Designing a minibinder for the molybdopterin synthase sulfur carrier subunit

A valine stands out in the tail of this target, its branched, hydrophobic side chain set between a pair of prolines and a run of glycines. The protein is the molybdopterin synthase sulfur carrier subunit of Caldisericum exile, and the binder is a helical protein of 81 residues. Every structure and outcome here is computed by a model, and none is measured.

Target: MIKVLFFGEVKRILNKDFIEFDFTGSLSALKNELANTFPEVASVLNTCAFAVNKEYKTLNYELKGNEEVAIIPPVGGG

Starting binder: SIEEKIKRYLKRAKELLEQLKKIAEEEGIELTEEFIKAFQENIKINVEKAKRGEEVPPLNLEDFREDLFDYHEYFGRARSQ

The predicted pose of the binder on its target:
Amino acid sequence: MIKVLFFGEVKRILNKDFIEFDFTGSLSALKNELANTFPEVASVLNTCAFAVNKEYKTLNYELKGNEEVAIIPPVGGG
Amino acid sequence: SIEEKIKRYLKRAKELLEQLKKIAEEEGIELTEEFIKAFQENIKINVEKAKRGEEVPPLNLEDFREDLFDYHEYFGRARSQ
């Protein structure tokens, strides 16, 4: 079970601060699953950085479970 | 010229960051390094758009103000005692 936190435009479009998600895989796979689950942010997700437990990671990072993932678009809607 | 447009945009971005610093001080919140990096990345993206002759969105204080508080809540190291 991971906690996925939403920031900026993603947070505003979804009107959600976070979700809890039963997911295993890479950050790349998580991004794809989020895009499938929330199609309204699919394109914005391509501009986002991902942080795991407050540290930026590349999309190749493998989630170990029980982690916190922050979805971070560019600030100011750009 | 494109160079003049970029110069004005960067001046506005600097002024906006100063306004955000003042808001953070007045509200007693941290201007986090994570916010600053995300702000700088947005500016960098828009400068590259301007170099290509593309339209650049205006800098709205309200859009950044909300993110300022969210970044403090999540990334901030200082907490109320």
């Amino acid at each position: 079970m991971i906690k996925v936190l939403f920031f900026g435009e993603v947070k505003r479009i979804l009107n959600k601060d976070f979700i809890e998600f039963d997911f295993t895989g890479s950050l790349s796979a998580l991004k794809n699953e989020l895009a499938n689950t929330f199609p309204e942010v699919a394109s914005v997700l391509n501009t986002c950085a991902f942080a795991v437990n407050k540290e930026y990671k590349t999309l190749n990072y493998e989630l170990k479970g029980n982690e916190e993932v922050a979805i971070i678009p560019p600030v100011g809607g750009g | 010229s494109i160079e003049e447009k970029i110069k004005r945009y960067l001046k506005r971005a600097k002024e906006l960051l100063e306004q955000l610093k003042k808001i953070a001080e007045e509200e007693g919140i941290e201007l986090t390094e994570e916010f600053i990096k995300a702000f700088q990345e947005n500016i960098k993206i828009n400068v590259e758009k301007a170099k290509r002759g593309e339209e650049v969105p205006p800098l709205n204080l309200e859009d950044f103000r909300e993110d300022l508080f969210d970044y403090h809540e999540y990334f901030g190291r200082a907490r109320s005692q």

That valine is the target's Val75. The binder's second and third helices surround it with Phe35, Ala38, Asn42, Phe64 and Tyr71. The third helix also pairs its acids with the target's Lys11 and Arg12, and lays Tyr74 against the target's strands. Each variant is made from the current lead, initially this design, and compared with it. All changes are to the binder.

Variant 1. Predicted affinity following Lys37Arg turns out essentially unchanged. Lys37, in the second helix, has no consistent partner, whereas arginine reaches the target's Tyr56. Its flat guanidinium group suits an aromatic ring, but the contact brings no evident gain in this design, and the change is not kept.

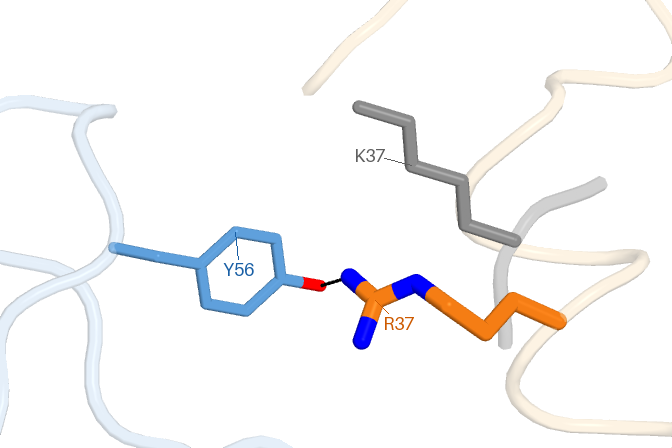
Lys37Arg beside the target's Tyr56, with the old side chain gray, the new one orange and target residues blue. Only one of the repeated predictions is pictured each time, with dashes for its possible hydrogen bonds; only those that persist from model to model count as bonds in the text.

Variant 2. With Ala78Lys in place, modelled binding stays about level. Ala78 lies in the binder's closing loop, without a lasting target contact. The model cannot place the lysine variant reliably, so contacts offer no explanation. The alanine stays.

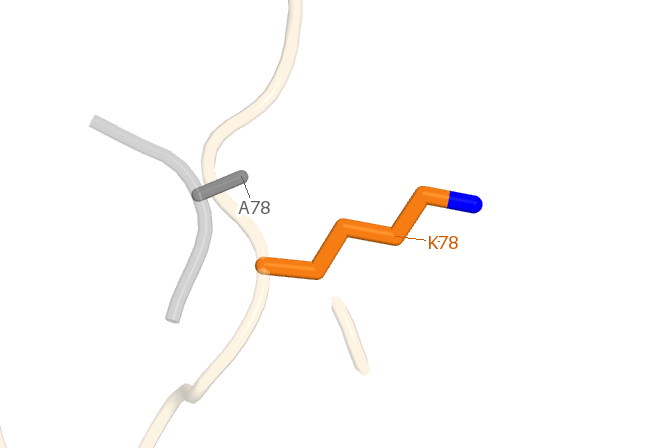
Ala78Lys, with no target residue near enough to draw.

Variant 3. Given Phe64His, the model expects much the same binding. Both rings rest on the target's Val75 and Gly76 from the third helix, and the binder's Asp63 gains a salt bridge to the target's Arg12. The position seems to tolerate a more polar ring, but the starting design remains the current lead.

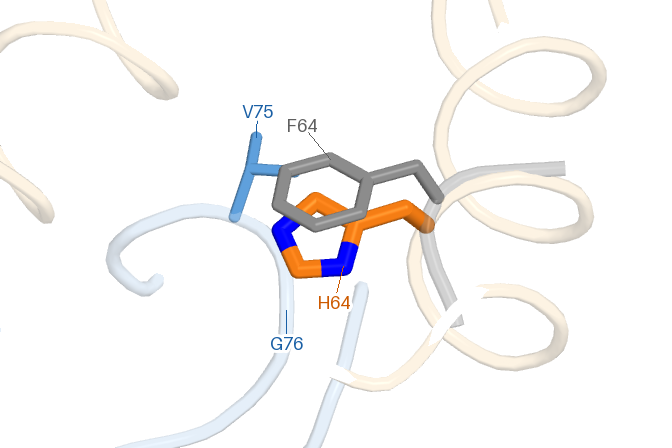
Phe64His with the target's Val75 and Gly76.

Variant 4. Predicted affinity following Phe64Leu and Tyr71His turns out higher. Leucine keeps the contacts with the target's Val75 and Gly76. Further along the third helix, histidine retains Val75 but gives up tyrosine's contacts with Phe7 and Ile72. The binder's Asp63 again pairs with Arg12, while coming close to the target's like-charged Glu9. Smaller side chains may let the helix settle better around the tail, though neither change can be credited alone. Both enter the current lead.

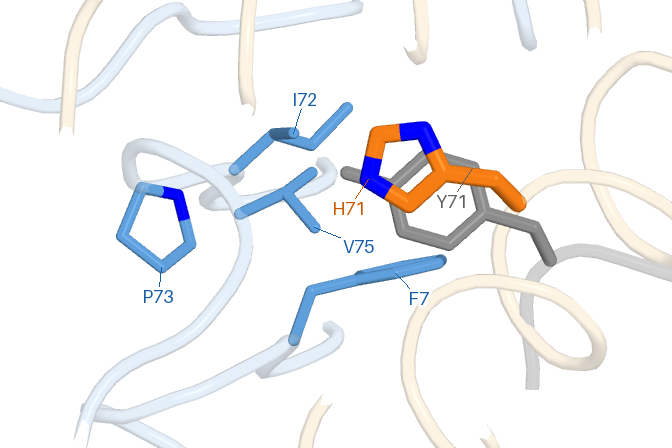
Tyr71His with the target's Phe7, Ile72, Pro73 and Val75.

Variant 5. With Asn42Ser in place, computed binding holds roughly steady. Asn42, in the second helix, touches the target's Pro74 and Val75 and hydrogen-bonds to the Val75 backbone. The shorter serine keeps that bond and the proline contact, perhaps enough to compensate for lost packing on Val75 and a lost backbone bond from the binder's Ala38. It is not adopted.

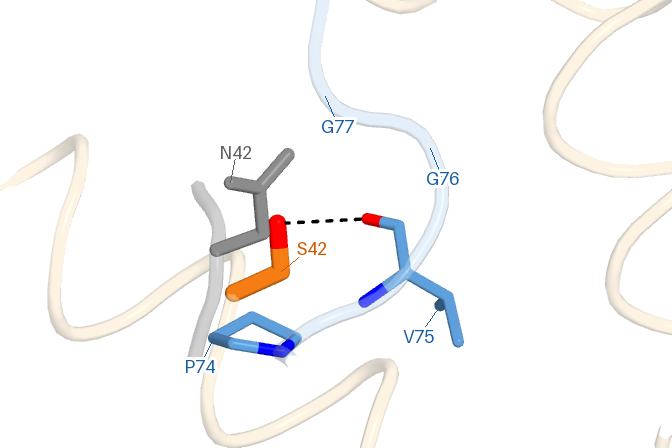
Asn42Ser with the target's tail from Pro74 to Gly77.

Variant 6. Given Asn42Asp and Glu66Lys, the model expects diminished binding. There is no dependable structure, so the reasoning rests on the old contacts. Aspartate lacks asparagine's hydrogen-bond donor, and lysine puts a positive charge where Glu66 pairs with the target's Lys11 and Arg12. Either could be costly, and both are dropped.

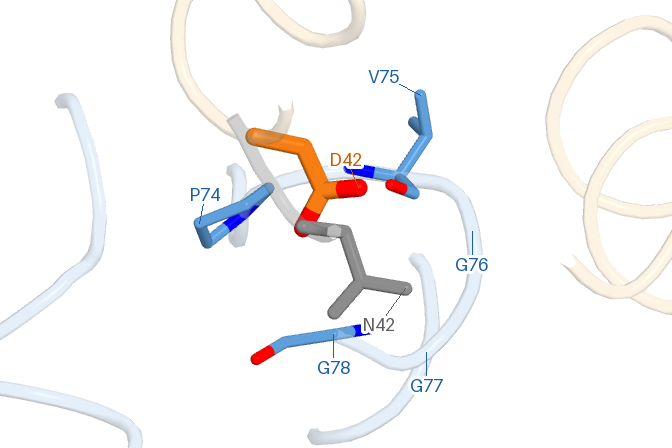
Asn42Asp with the target's tail from Pro74 to Gly78.

Variant 7. Predicted affinity following Asn42Met and Asp63Met is about the same. Met42 touches the target's Val75 without asparagine's hydrogen bond, and the binder's Glu41 picks up Pro74. Met63 exchanges the Arg12 salt bridge and the repulsion from Glu9 for packing on Arg12 and Gly76. Gains and losses may cancel, and neither change is kept.

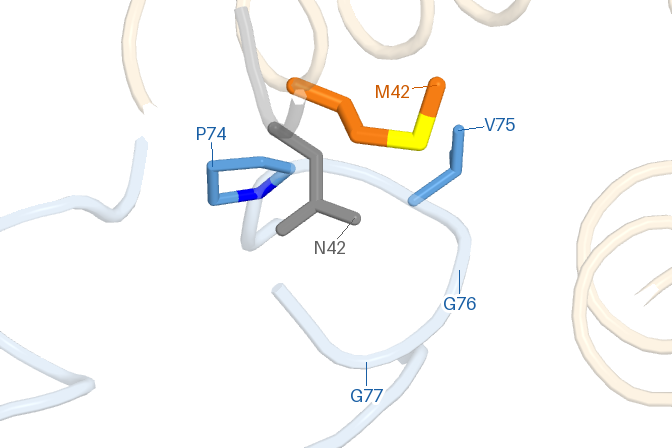
Asn42Met with the target's tail from Pro74 to Gly77.

Variant 8. With Pro57Asn in place, modelled binding stays near its previous level. Pro57, in the loop before the third helix, rests on the target's terminal Gly78, while asparagine only grazes Gly77 and Gly78. That contact appears to matter little, and the current lead stands.

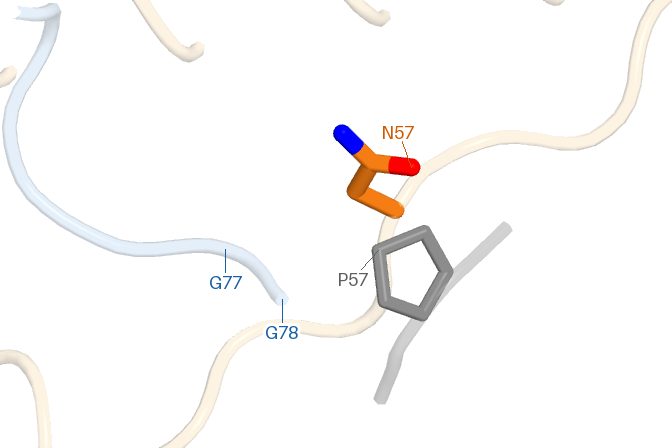
Pro57Asn with the target's Gly77 and Gly78.

Variant 9. Given Phe39Lys and Glu66Gln, the model expects greatly diminished binding. In the current lead, Phe39 presses on the target's Val75 from the second helix, and Glu66 pairs with Lys11 and Arg12. The variant has no trustworthy pose. A charge beside the valine and the loss of an acid are both plausible causes, which this pairing cannot separate. Both changes are discarded.

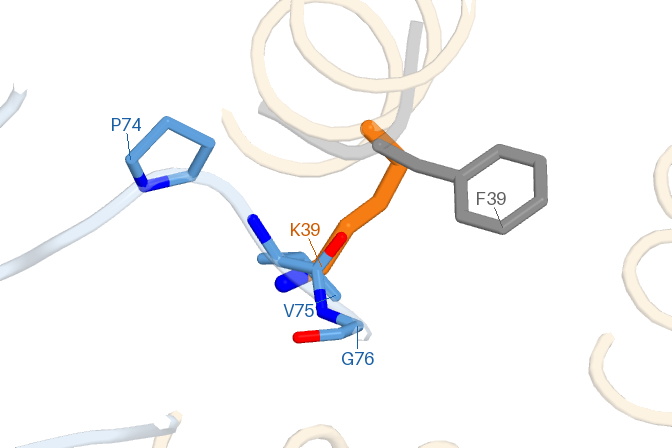
Phe39Lys, laid onto the current lead's pose, with the target's Pro74, Val75 and Gly76.

Variant 10. Predicted affinity following Pro58Leu turns out practically unchanged. Neither residue at this loop position keeps hold of the target, so the larger hydrophobic side chain presumably has nothing there to bury. Proline is retained.

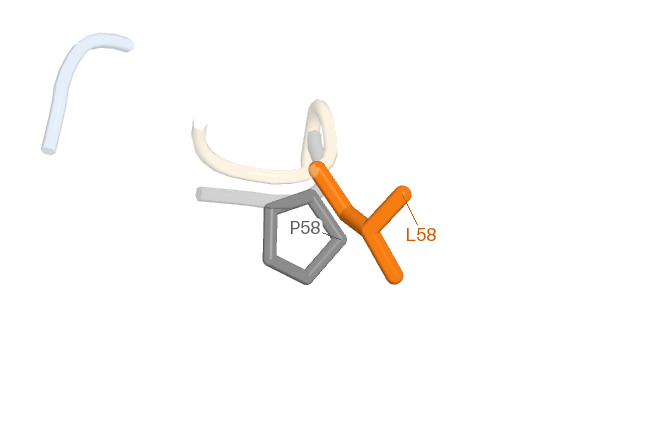
Pro58Leu, with no target residue within drawing range.

Variant 11. With Phe35Pro and Phe75Val in place, computed binding falls sharply. The binder's Phe35 covers the target's Val75, and the binder's Phe75 spans the target's Ala51, Lys54, Tyr56 and Ile72. No reliable arrangement emerges for the variant. Proline may distort the second helix and valine may be too short for its patch, but their shares of the loss are unknown. Neither goes forward.

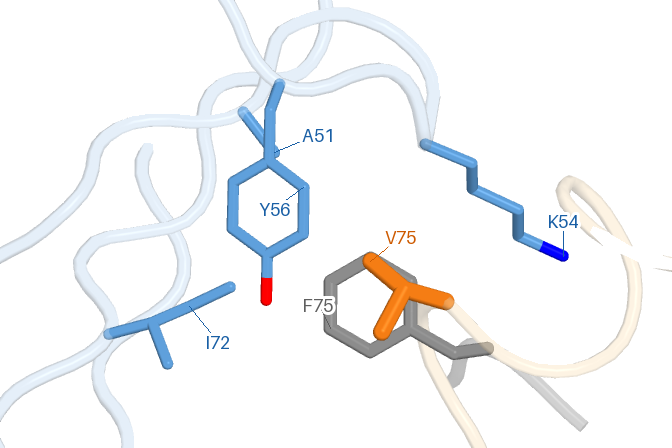
Phe75Val with the target's Ala51, Lys54, Tyr56 and Ile72.

Variant 12. Given Asp63Phe, the model expects improved binding. Aspartate forms a salt bridge with the target's Arg12 but sits near its Glu9. Phenylalanine packs against Arg12 and extends over Gly76, Gly77 and Gly78. Glycines leave their backbone exposed, which suits a flat ring. Methionine also removed the charge in variant 7, albeit alongside another change, without a gain, so the ring's broader coverage is the likelier reason. Phe63 joins the current lead.

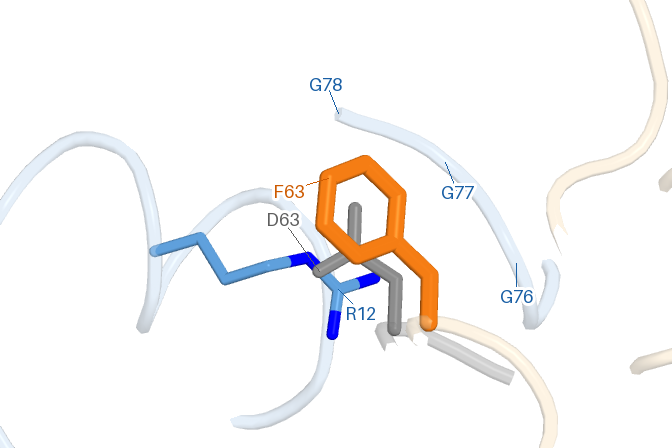
Asp63Phe with the target's Arg12, Gly76, Gly77 and Gly78.

Variant 13. Predicted affinity following Glu41Gln is much as before. Glu41 leans on the target's Pro74 from the second helix, and glutamine does not hold that contact. Neither the charge nor this bit of packing seems essential. Glutamate stays.

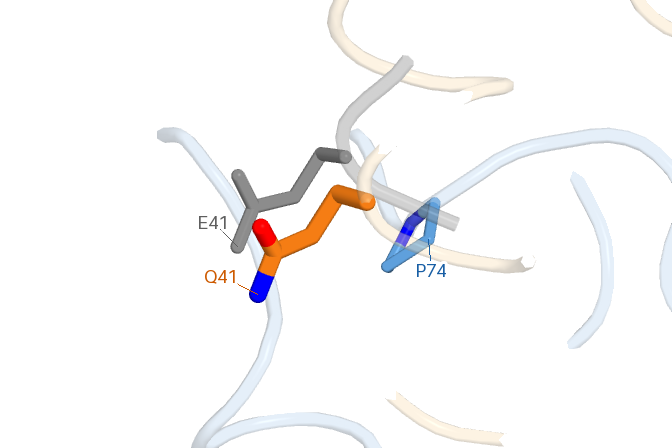
Glu41Gln with the target's Pro74.

Variant 14. With Asn42Lys in place, modelled binding rises. Lysine keeps the contact with the target's Pro74, which suits its hydrocarbon stem, but loses the hydrogen bond to Val75. Elsewhere, the binder's Tyr74 rearranges its hydrogen bond with the target's Lys54, and the binder's Phe75 leaves Tyr56. These contacts do not explain the gain. Positive charge may help, since serine and the methionine pair brought no benefit, but no new salt bridge confirms it. The change is carried forward.

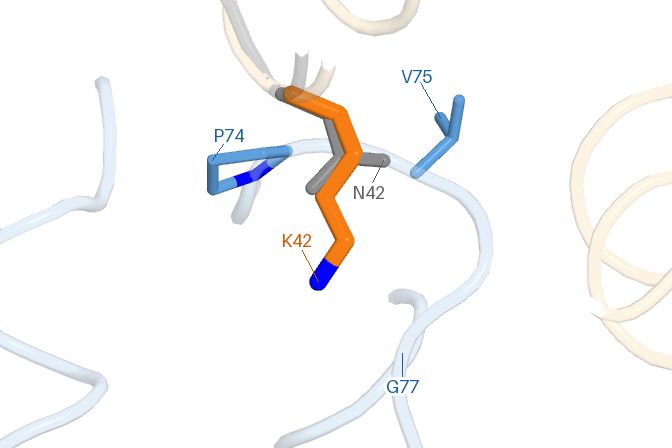
Asn42Lys with the target's Pro74, Val75 and Gly77.

Variant 15. Given Lys37Arg, the model expects improved binding. Arginine again reaches the target's Tyr56, which lysine does not, and this time the binder's Phe75 also gains the target's Phe7. The same change made no clear difference in variant 1, so its value seems to depend on the surrounding design. Perhaps Tyr56 has more to offer now that Phe75 has moved off it. Arg37 enters the current lead.

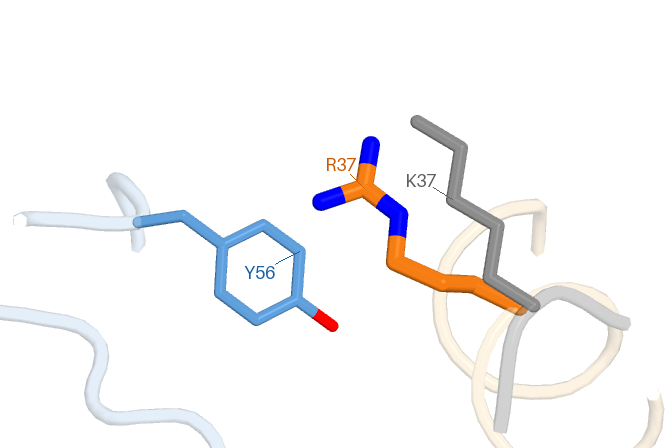
Lys37Arg with the target's Tyr56.

Variant 16. Predicted affinity following Ile43Val and Gly76Ser turns out lower. Neither binder position, in the second helix and closing loop respectively, holds a target contact before or after. Yet Arg37 leaves the target's Tyr56, and His71 leaves Phe7 and Val75. Lys42 gains Val75 and a salt bridge to Glu9, and Glu66 gains one to Lys11, apparently without making up the loss. The binder's own shape may have shifted, and the pair is dropped.

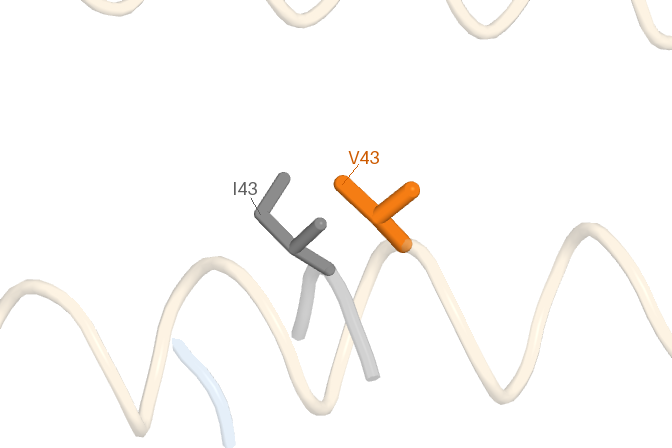
Ile43Val, with no target residue close enough to show.

Variant 17. With Lys51Arg and Glu73Arg in place, computed binding falls. Position 51, in the second helix, has no regular partner either way. Glu73 in the third helix has none either, but arginine there approaches the target's Lys11, and the binder's Phe75 loses Phe7. Repulsion is a reasonable suspect, although Glu73Arg is not tested alone. Neither change is kept.

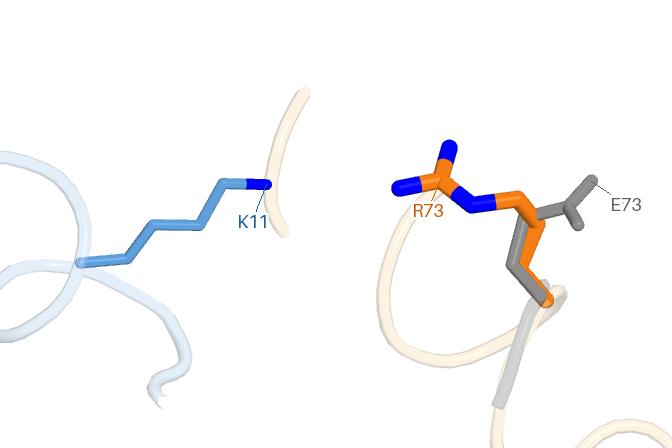
Glu73Arg with the target's Lys11.

The best design is variant 15, which carries Lys37Arg, Asn42Lys, Asp63Phe, Phe64Leu and Tyr71His. It is predicted to bind far better than the starting design, and the model is confident of its interface.

Final binder: SIEEKIKRYLKRAKELLEQLKKIAEEEGIELTEEFIRAFQEKIKINVEKAKRGEEVPPLNLEFLREDLFDHHEYFGRARSQ

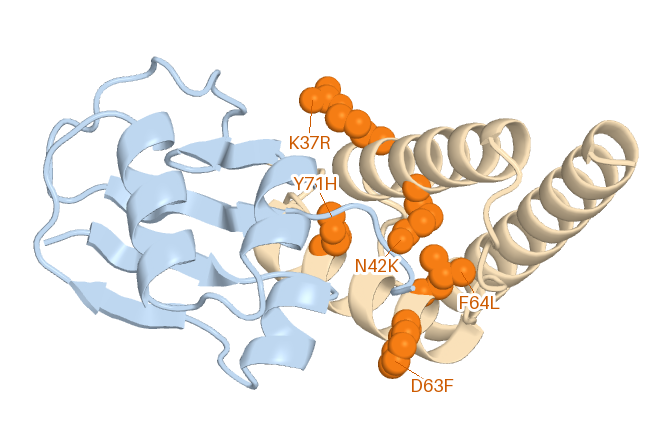
The final complex, with the target pale blue, the binder pale orange and side chains that differ from the start as orange spheres.

The predictions favor a largely hydrophobic cradle for the target's Val75, built from the binder's Phe35, Ala38, Phe39, Leu64 and His71, with the smaller residues at 64 and 71 supported only as a pair. They favor an aromatic ring at 63 against the target's Arg12 and tail glycines, lysine at 42 beside Pro74 and, in this setting, arginine at 37 against Tyr56. The binder's Tyr74 and Phe75 cover the target's strands, Phe7 and Lys54, while Glu66, Asp67 and Asp70 supply acids for Lys11 and Arg12. Tyr74, Asp67 and Asp70 are never varied, so their roles are inferred from contacts alone.

The warnings all come from paired changes and are correspondingly less certain. The predictions argue against charge or proline in place of the phenylalanines around Val75, a small side chain at binder position 75, loss of the acid at 66, and positive charge facing the target's Lys11. Even positions that do not touch the target deserve care, since changing them can disturb the modelled contacts of those that do.